# A helical minibinder against a clostridial GNAT acetyltransferase

The starting design is a 64-residue helical minibinder that lays its first two helices against a GNAT family N-acetyltransferase from Clostridia. All structures and binding outcomes here are predictions, with no experimental measurements behind them.

Target: MKTKYEFRDILPEELDQVIQIEQICFPPNEACSAKSMRERVANAPETFMVAVDKETGKVAGFLNGVATDEAVFRDEFFTDSTLHNPEGKNVMLLGLDVLPEYRHQGLAREIMTQYVEREQKRGRECLYLTCLDNKVEMYKKMDYTDNGISGSAWGGEEWHDMSRKIR

Starting binder: DLARRAFYRVTQWLKERYEAYRRGRLSPKELEHFREALEFVAELEPELAGLPPDEAVRRAVERL

A model of the two together, with the target as the first chain:
Amino acid sequence: MKTKYEFRDILPEELDQVIQIEQICFPPNEACSAKSMRERVANAPETFMVAVDKETGKVAGFLNGVATDEAVFRDEFFTDSTLHNPEGKNVMLLGLDVLPEYRHQGLAREIMTQYVEREQKRGRECLYLTCLDNKVEMYKKMDYTDNGISGSAWGGEEWHDMSRKIR
Amino acid sequence: DLARRAFYRVTQWLKERYEAYRRGRLSPKELEHFREALEFVAELEPELAGLPPDEAVRRAVERL
């Protein structure tokens, strides 16, 4: 896995790729808008990890988030990247994307593994996310706890709040 | 090409919701998503920019 992919912070020139990948991976009612994605890359590049295919030099997947001292996920984290505090003790994860042709080889788990290791070195306490019901078991296998139905109404969907202590 | 894949995906989503949009049946939040989707396809196909939403969707669907 690590010999096939480079895991690192996003570069500015990769912005269009992640905007387009987001729209491929999620329907418009769930996807981060192009505007919000531009703001995330501008305001929070250090918590935006890409997996780059070494053979093509193209982004295969990514995991992005914002750091905060808050401990409850809320929908404003999806739309207001100015909430990002680089010194925050927690990270609110906003999107884990893998292009369809890169799926079924463990890449999503590897992106999460690399992200967790980096945020552990940065001294973060917890990671938070919301996910649809059909992803709850996947995140539990990644050591997340299911905290029940979220207050989030993002995209008109019902979400589960998930958390992982990493300190 | 990622741009063509994204355009196709978002245009199909717009097409599925176009009738509800025309009839004023989208909620405020659904309308926000619909407008964001139009903006996205217009960034990929500038000829769609500035068109009324009805015309923009119709032309985007013609490109499928």

On binder helix 1, Leu2, Arg5, Ala6 and Val10 follow the target helix running through Gln17 to Ile24, and Trp13 reaches the target loop at Pro28 and Asn29. Helix 2 adds His33, Ala37, Phe40 and Glu43. Salt bridges join binder Arg5 to target Glu101 and binder Glu43 to target Arg38. Each variant is compared with its parent, the best design so far, and changes always refer to the binder.

## 1. Positions 6, 9, 43 and 44

The variant combines p.Ala6Tyr, p.Arg9Glu, p.Glu43Asp and p.Leu44Met. Ala6 rests against target Gln20 and Ile24, Glu43 pairs with target Arg38, and Arg9 and Leu44 only graze the surface.

Computed binding drops sharply, and the binder cannot be placed reliably. Tyrosine may crowd alanine's space, and aspartate may be too short for the salt bridge.

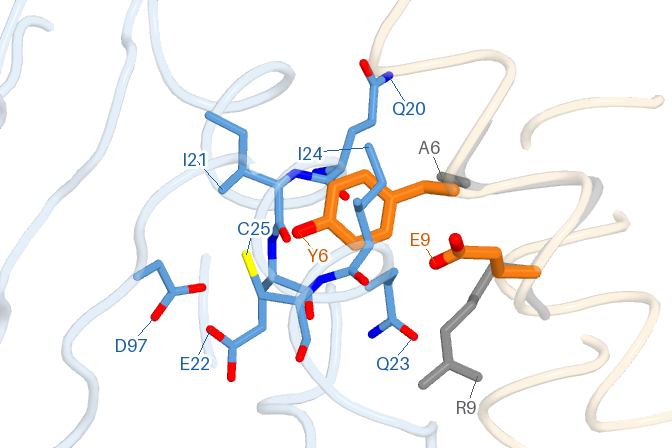
The p.Ala6Tyr and p.Arg9Glu changes overlaid on the parent's pose near target Gln20, Gln23 and Ile24, with old side chains gray, new ones orange and target residues blue. Each close-up shows one of several predicted models, with close polar atoms joined by dashes; only those that persist from model to model count as bonds in the text.

## 2. Positions 2, 9, 36 and 37

Next come p.Leu2Ile, p.Arg9Leu, p.Glu36Gln and p.Ala37Leu. Leu2 nestles among target Gln17, Gln20, Ile21 and Leu99, and Ala37 meets target Pro28. Arg9 and Glu36 are marginal contacts.

This is a far poorer predicted binder, with no dependable docking. Isoleucine branches closer to the backbone and may fit Leu2's site badly, though any of the changes could contribute.

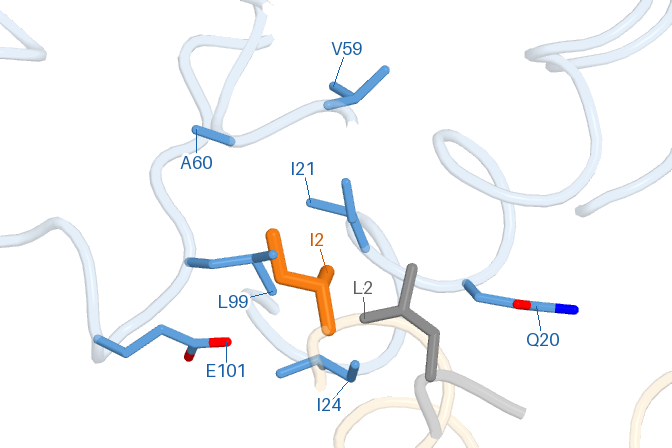
The p.Leu2Ile change overlaid on the parent's pose, with target Gln20, Ile21, Ile24 and Leu99.

## 3. Positions 5, 10, 31 and 62

Here the changes are p.Arg5Glu, p.Val10Thr, p.Leu31Ala and p.Glu62Ala. Besides its salt bridge, Arg5 leans on target Ile24, while Val10 covers target Gln23 and Pro28. Leu31 and Glu62 lack lasting contacts.

The set is predicted to destabilize the complex. Glu5 still meets target Ile24 but puts negative charge beside Glu101, and Thr10 only skims valine's partners. Repulsion and looser packing are both plausible causes.

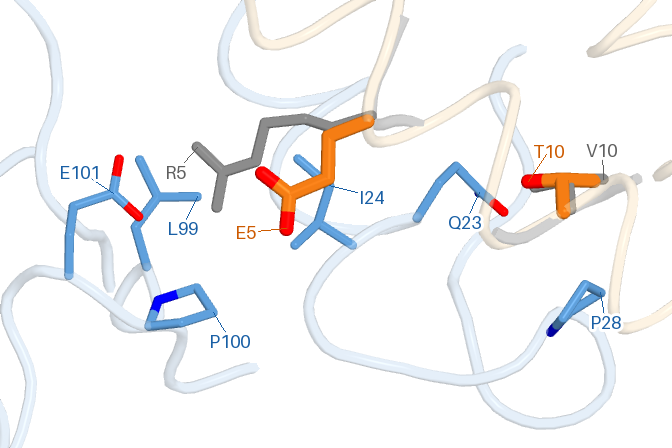
The p.Arg5Glu and p.Val10Thr changes with target Gln23, Ile24, Pro28 and Glu101.

## 4. Positions 18 and 29

The changes p.Tyr18Leu and p.Lys29Arg replace residues with no persistent hold on the target.

Computed binding is essentially unchanged, and the parent stays. Neither new side chain engages the target either.

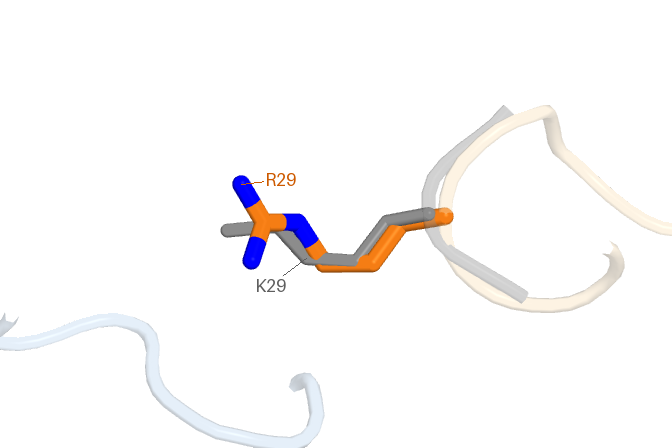
The p.Lys29Arg change, with no target residue near enough to show.

## 5. Positions 3 and 29

This variant pairs p.Ala3Lys with p.Lys29Arg. Ala3 brushes target Gln20, and Lys29 has no regular partner.

Predicted binding stays about level, so neither is kept. The Lys3 backbone hydrogen-bonds to target Gln20, and Arg29 to the backbone of target Ala153. Such peripheral bonds may gain little over bonds to water.

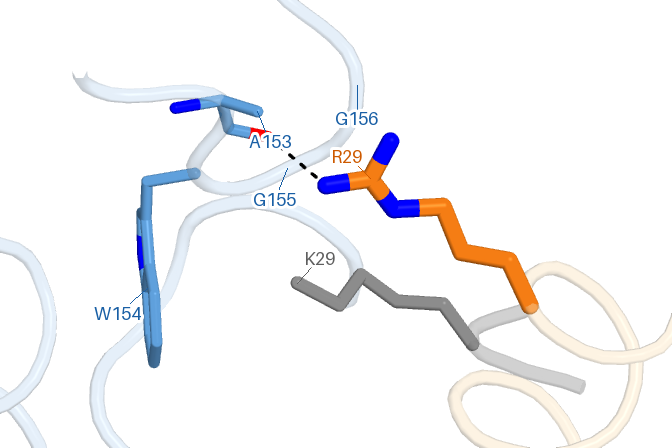
The p.Lys29Arg change beside target Ala153, Trp154, Gly155 and Gly156.

## 6. Positions 10 and 43

With p.Val10Tyr and p.Glu43Val, the variant alters the contact with target Gln23 and Pro28 and the partner of target Arg38.

It is a poorer predicted binder. Tyr10 keeps valine's contacts and adds a hydrogen bond to target Gln23, but Val43 loses touch with the target. The missing salt bridge is the likelier cost.

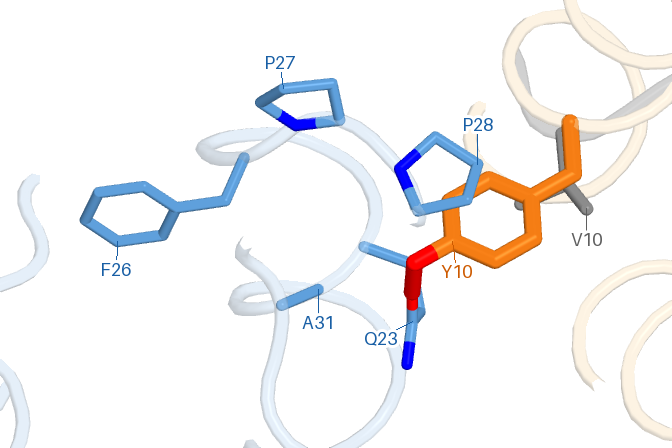
The p.Val10Tyr change among target Gln23, Phe26, Pro27 and Pro28.

## 7. Positions 3, 5, 10 and 33

The changes are p.Ala3Arg, p.Arg5Glu, p.Val10Ile and p.His33Asp. In the parent, these positions meet target Gln20, Ile24 and Glu101, Gln23 and Pro28, and Asn29, respectively.

Computed binding falls steeply. Glu5 cannot pair with target Glu101, and Ile10 loses target Pro28. Those losses apparently outweigh an Arg3 backbone bond to target Gln20 and a new Phe40 contact with target Ala34. Asp33 still lies against target Asn29.

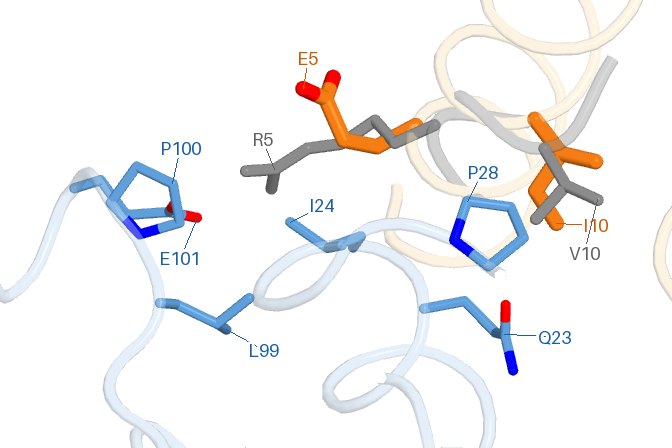
The p.Arg5Glu and p.Val10Ile changes with target Gln23, Ile24, Pro28 and Glu101.

## 8. Positions 13, 33 and 40

This variant carries p.Trp13Tyr, p.His33Trp and p.Phe40Arg. Trp13 lies on target Pro28 and hydrogen-bonds to Asn29, which His33 also touches. Phe40 covers target Ile19 and Gln23.

The complex is predicted to be less stable. Although Trp33 extends to target Gly155 and Gly156, Tyr13 loses the hydrogen bond, Arg40 leaves target Ile19, and Val10 slips off target Pro28. The added loop contact seems insufficient compensation.

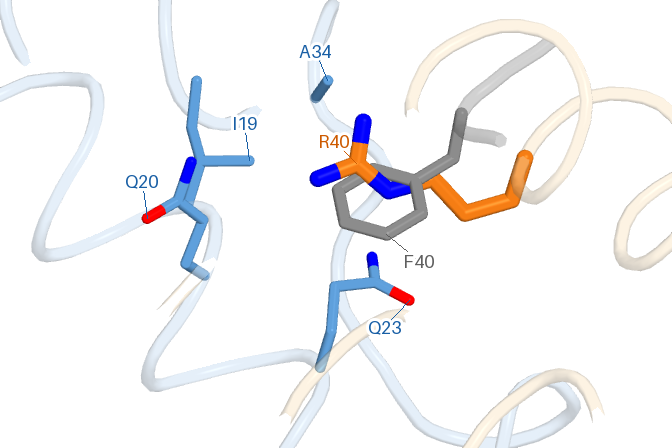
The p.Phe40Arg change with target Ile19, Gln20, Gln23 and Ala34.

## 9. Positions 5, 9, 10 and 43

Together, p.Arg5Tyr, p.Arg9Lys, p.Val10Glu and p.Glu43Tyr replace both salt-bridging residues, the lightly engaged Arg9 and the valine over target Pro28.

The result is a much poorer predicted binder with an uncertain placement. Removing both ion pairs while putting charge at a nonpolar contact could explain it.

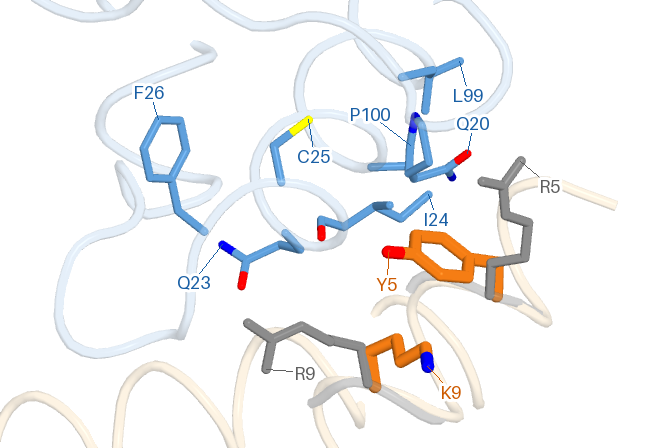
The p.Arg5Tyr and p.Arg9Lys changes overlaid on the parent's pose, with target Gln23, Ile24 and Leu99.

## 10. Positions 40 and 43

On helix 2, p.Phe40Leu and p.Glu43Ala shrink the side chains facing target Ile19, Gln23 and Arg38.

Computed binding goes down. Leu40 keeps target Gln23 but no longer reaches Ile19, and Ala43 has no partner. Either loss could matter.

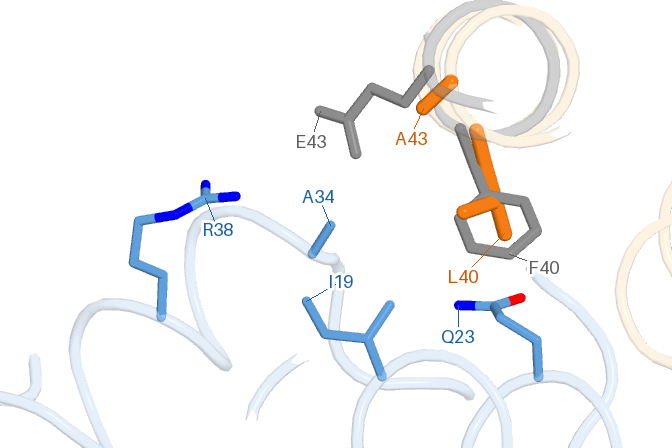
The p.Phe40Leu and p.Glu43Ala changes with target Ile19, Gln23, Ala34 and Arg38.

## 11. Positions 2, 6, 13 and 40

Now p.Leu2Trp, p.Ala6Ser, p.Trp13Val and p.Phe40Arg alter the residues against target Ile21, Ile24, Pro28 and Ile19, respectively.

They are predicted to destabilize the complex severely, and no trustworthy arrangement emerges. Tryptophan may overfill position 2, while valine probably leaves a gap at 13.

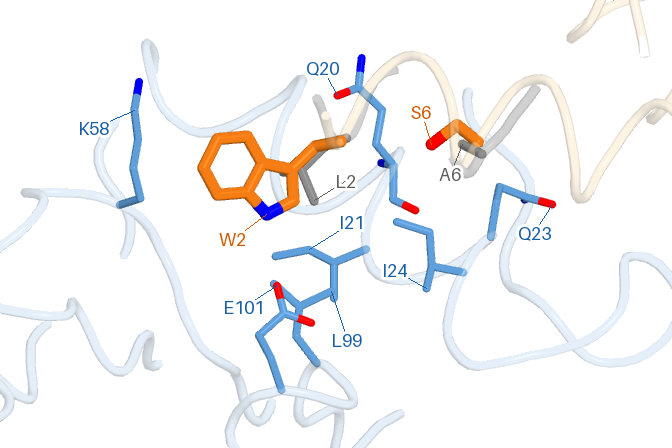
The p.Leu2Trp and p.Ala6Ser changes overlaid on the parent's pose, with target Gln20, Ile21, Ile24 and Leu99.

## 12. Positions 2, 9, 10 and 13

Along helix 1 come p.Leu2Thr, p.Arg9Glu, p.Val10Ala and p.Trp13Phe. Leu2 sits by target Ile21 and Leu99, Arg9 skirts target Gln23 through Pro27, and Val10 and Trp13 share target Pro28.

Computed binding is far lower, and the binding mode is unresolved. Smaller side chains probably bury less surface, and phenylalanine lacks tryptophan's hydrogen-bond donor.

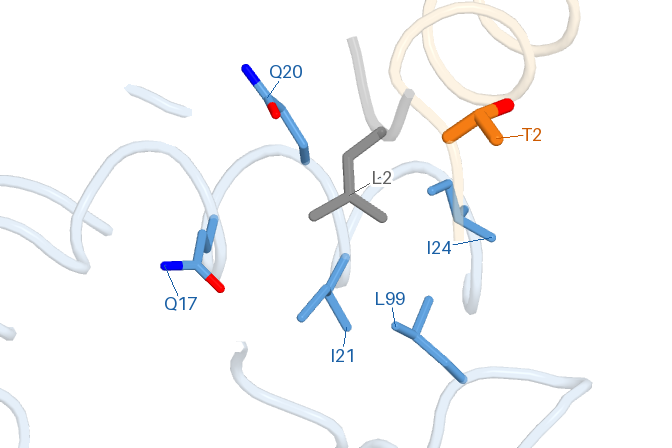
The p.Leu2Thr change overlaid on the parent's pose, with target Gln17, Gln20, Ile21 and Leu99.

## 13. Positions 2, 5, 9 and 13

The set p.Leu2Thr, p.Arg5Met, p.Arg9Met and p.Trp13Ala replaces contacts with target Leu99, Glu101 and Pro28, along with the glancing Arg9.

This is a much weaker predicted binder, again without a reliable placement. Helix 1 gives up nonpolar bulk at both ends of its footprint and a charge between them, probably too much at once.

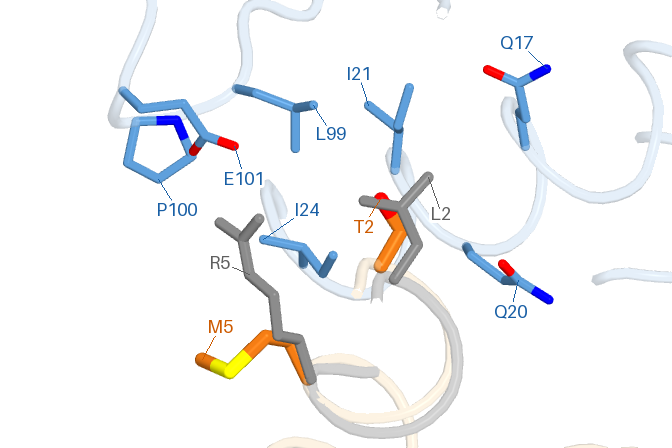
The p.Leu2Thr and p.Arg5Met changes overlaid on the parent's pose, with target Ile21, Ile24, Leu99 and Glu101.

## 14. Positions 9, 12, 29 and 58

The variant combines p.Arg9Asn, p.Gln12Arg, p.Lys29Arg and p.Arg58Glu. Only Arg9 touches the target, lightly, at Gln23, Ile24, Phe26 and Pro27.

Computed binding goes up, and this becomes the parent. Asn9 hydrogen-bonds to the backbone of target Gln23, and Trp13 now presses against target Asn29. Arg29 grazes target Ala153 and Trp154, while Arg12 and Glu58 stay unengaged. A short amide may suit the nearby backbone, but its contribution is not isolated.

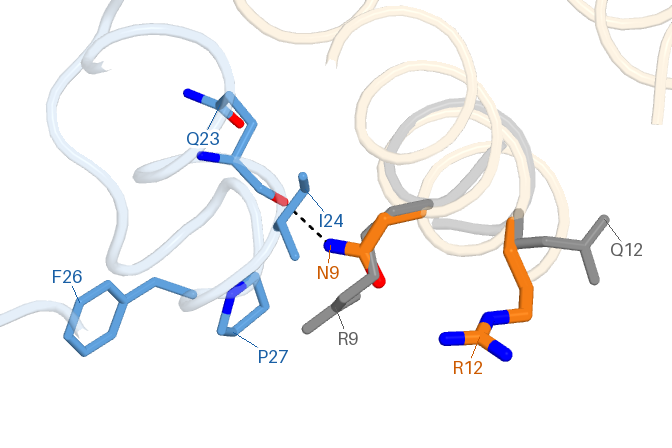
The p.Arg9Asn and p.Gln12Arg changes with target Gln23, Ile24, Phe26 and Pro27.

## 15. Positions 3 and 36

Next are p.Ala3Lys and p.Glu36Val. In this parent, the Ala3 backbone already bonds to target Gln20, and Glu36 brushes target Ser33.

The pair is predicted to stabilize the complex and is carried forward. The backbone bond persists, Val36 remains a light contact, and His33 gains target Gly155. These small shifts hardly explain the gain. Since Lys3 made no evident difference in variant 5, removing the charge at 36 may be what helps.

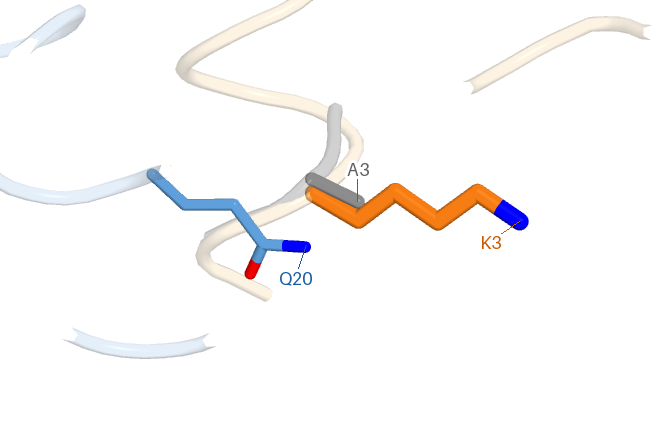
The p.Ala3Lys change beside target Gln20.

## 16. Positions 33, 37 and 63

Here the changes are p.His33Lys, p.Ala37Gln and p.Arg63Leu. His33 meets target Asn29 and Gly155, Ala37 meets target Pro28, and Arg63 has no lasting contact.

This is a better predicted binder and the new parent. Gln37 stays against target Pro28 and hydrogen-bonds to its backbone and to target Gln23. Lys33 retains only target Asn29, Val36 settles onto target Ser33, and Val10 loses target Pro28. Glutamine's bridge between target helix and loop is the likeliest benefit.

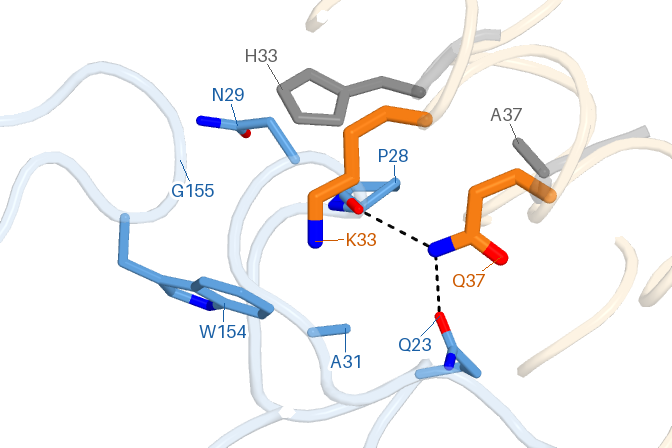
The p.His33Lys and p.Ala37Gln changes with target Gln23, Pro28, Asn29 and Gly155.

## 17. Positions 33 and 43

The changes p.Lys33Gln and p.Glu43Met replace the partners of target Asn29 and Arg38.

Computed binding declines, so the parent stands. Gln33 only grazes target Asn29, and Met43 trades the salt bridge for contact with target Ala34, probably a poor exchange.

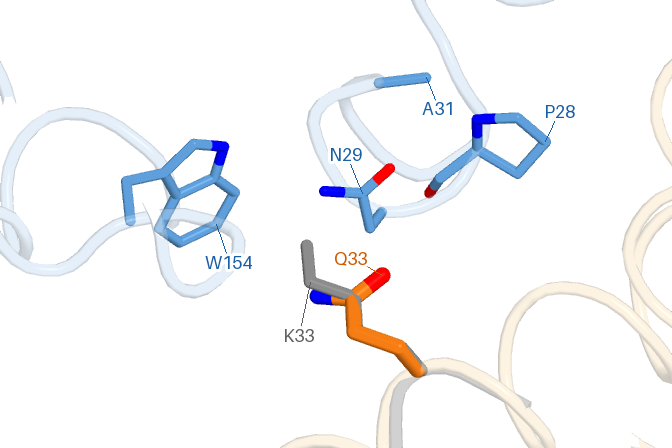
The p.Lys33Gln change with target Pro28, Asn29, Ala31 and Trp154.

## 18. Positions 15 and 62

With p.Lys15Ala and p.Glu62Arg, the variant alters residues that have no sustained target contact.

Predicted binding is about the same, and neither is adopted. The replacements also stay clear of the target.

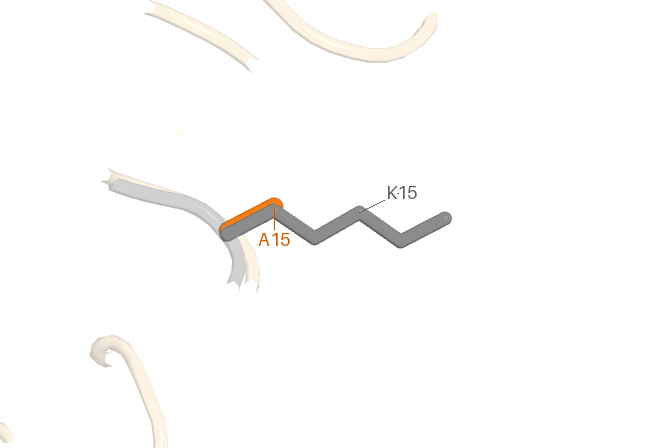
The p.Lys15Ala change, with no target residue within drawing range.

## What the target wants

The best design is variant 16, which includes the changes from variants 14 and 15. It is a far better predicted binder than the start, with a confidently modelled interface.

Final binder: DLKRRAFYNVTRWLKERYEAYRRGRLSPRELEKFRVQLEFVAELEPELAGLPPDEAVERAVELL

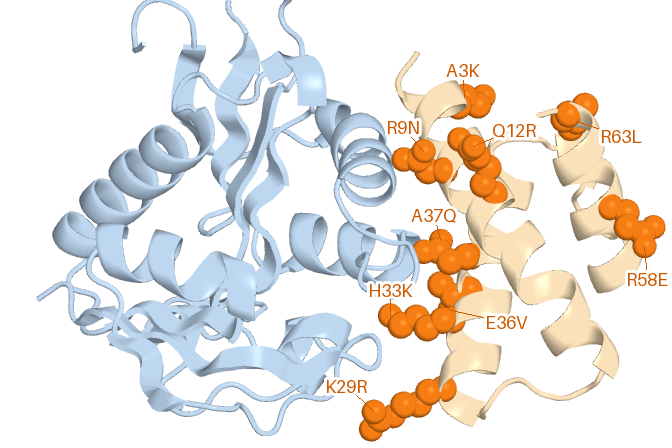
The final complex, with the target pale blue, the binder pale orange and side chains that differ from the start as orange spheres.

The predictions favor keeping the binder's nonpolar contacts: Leu2 by target Ile21, Ile24 and Leu99, a small Ala6 against target Gln20, Val10 on target Gln23, Trp13 over target Pro28 and Asn29, and Phe40 reaching target Ile19. They also favor a positive Arg5 opposite target Glu101 and a negative Glu43 opposite target Arg38. Every variant altering one of these positions is a poorer predicted binder, although none tests a change alone.

The predicted gains accompany changes around that core: Gln37 bonding to target Gln23 and the Pro28 backbone, an uncharged Val36 by target Ser33, and Asn9, whose hydrogen bond is not evident in the final model. Lys3 and Lys33 are accommodated at the edges.

The predictions argue against placing an acid beside target Glu101, leaving target Arg38 unpaired, shrinking the aromatic residues at 13 and 40, or reshaping Leu2, even when new contacts appear elsewhere.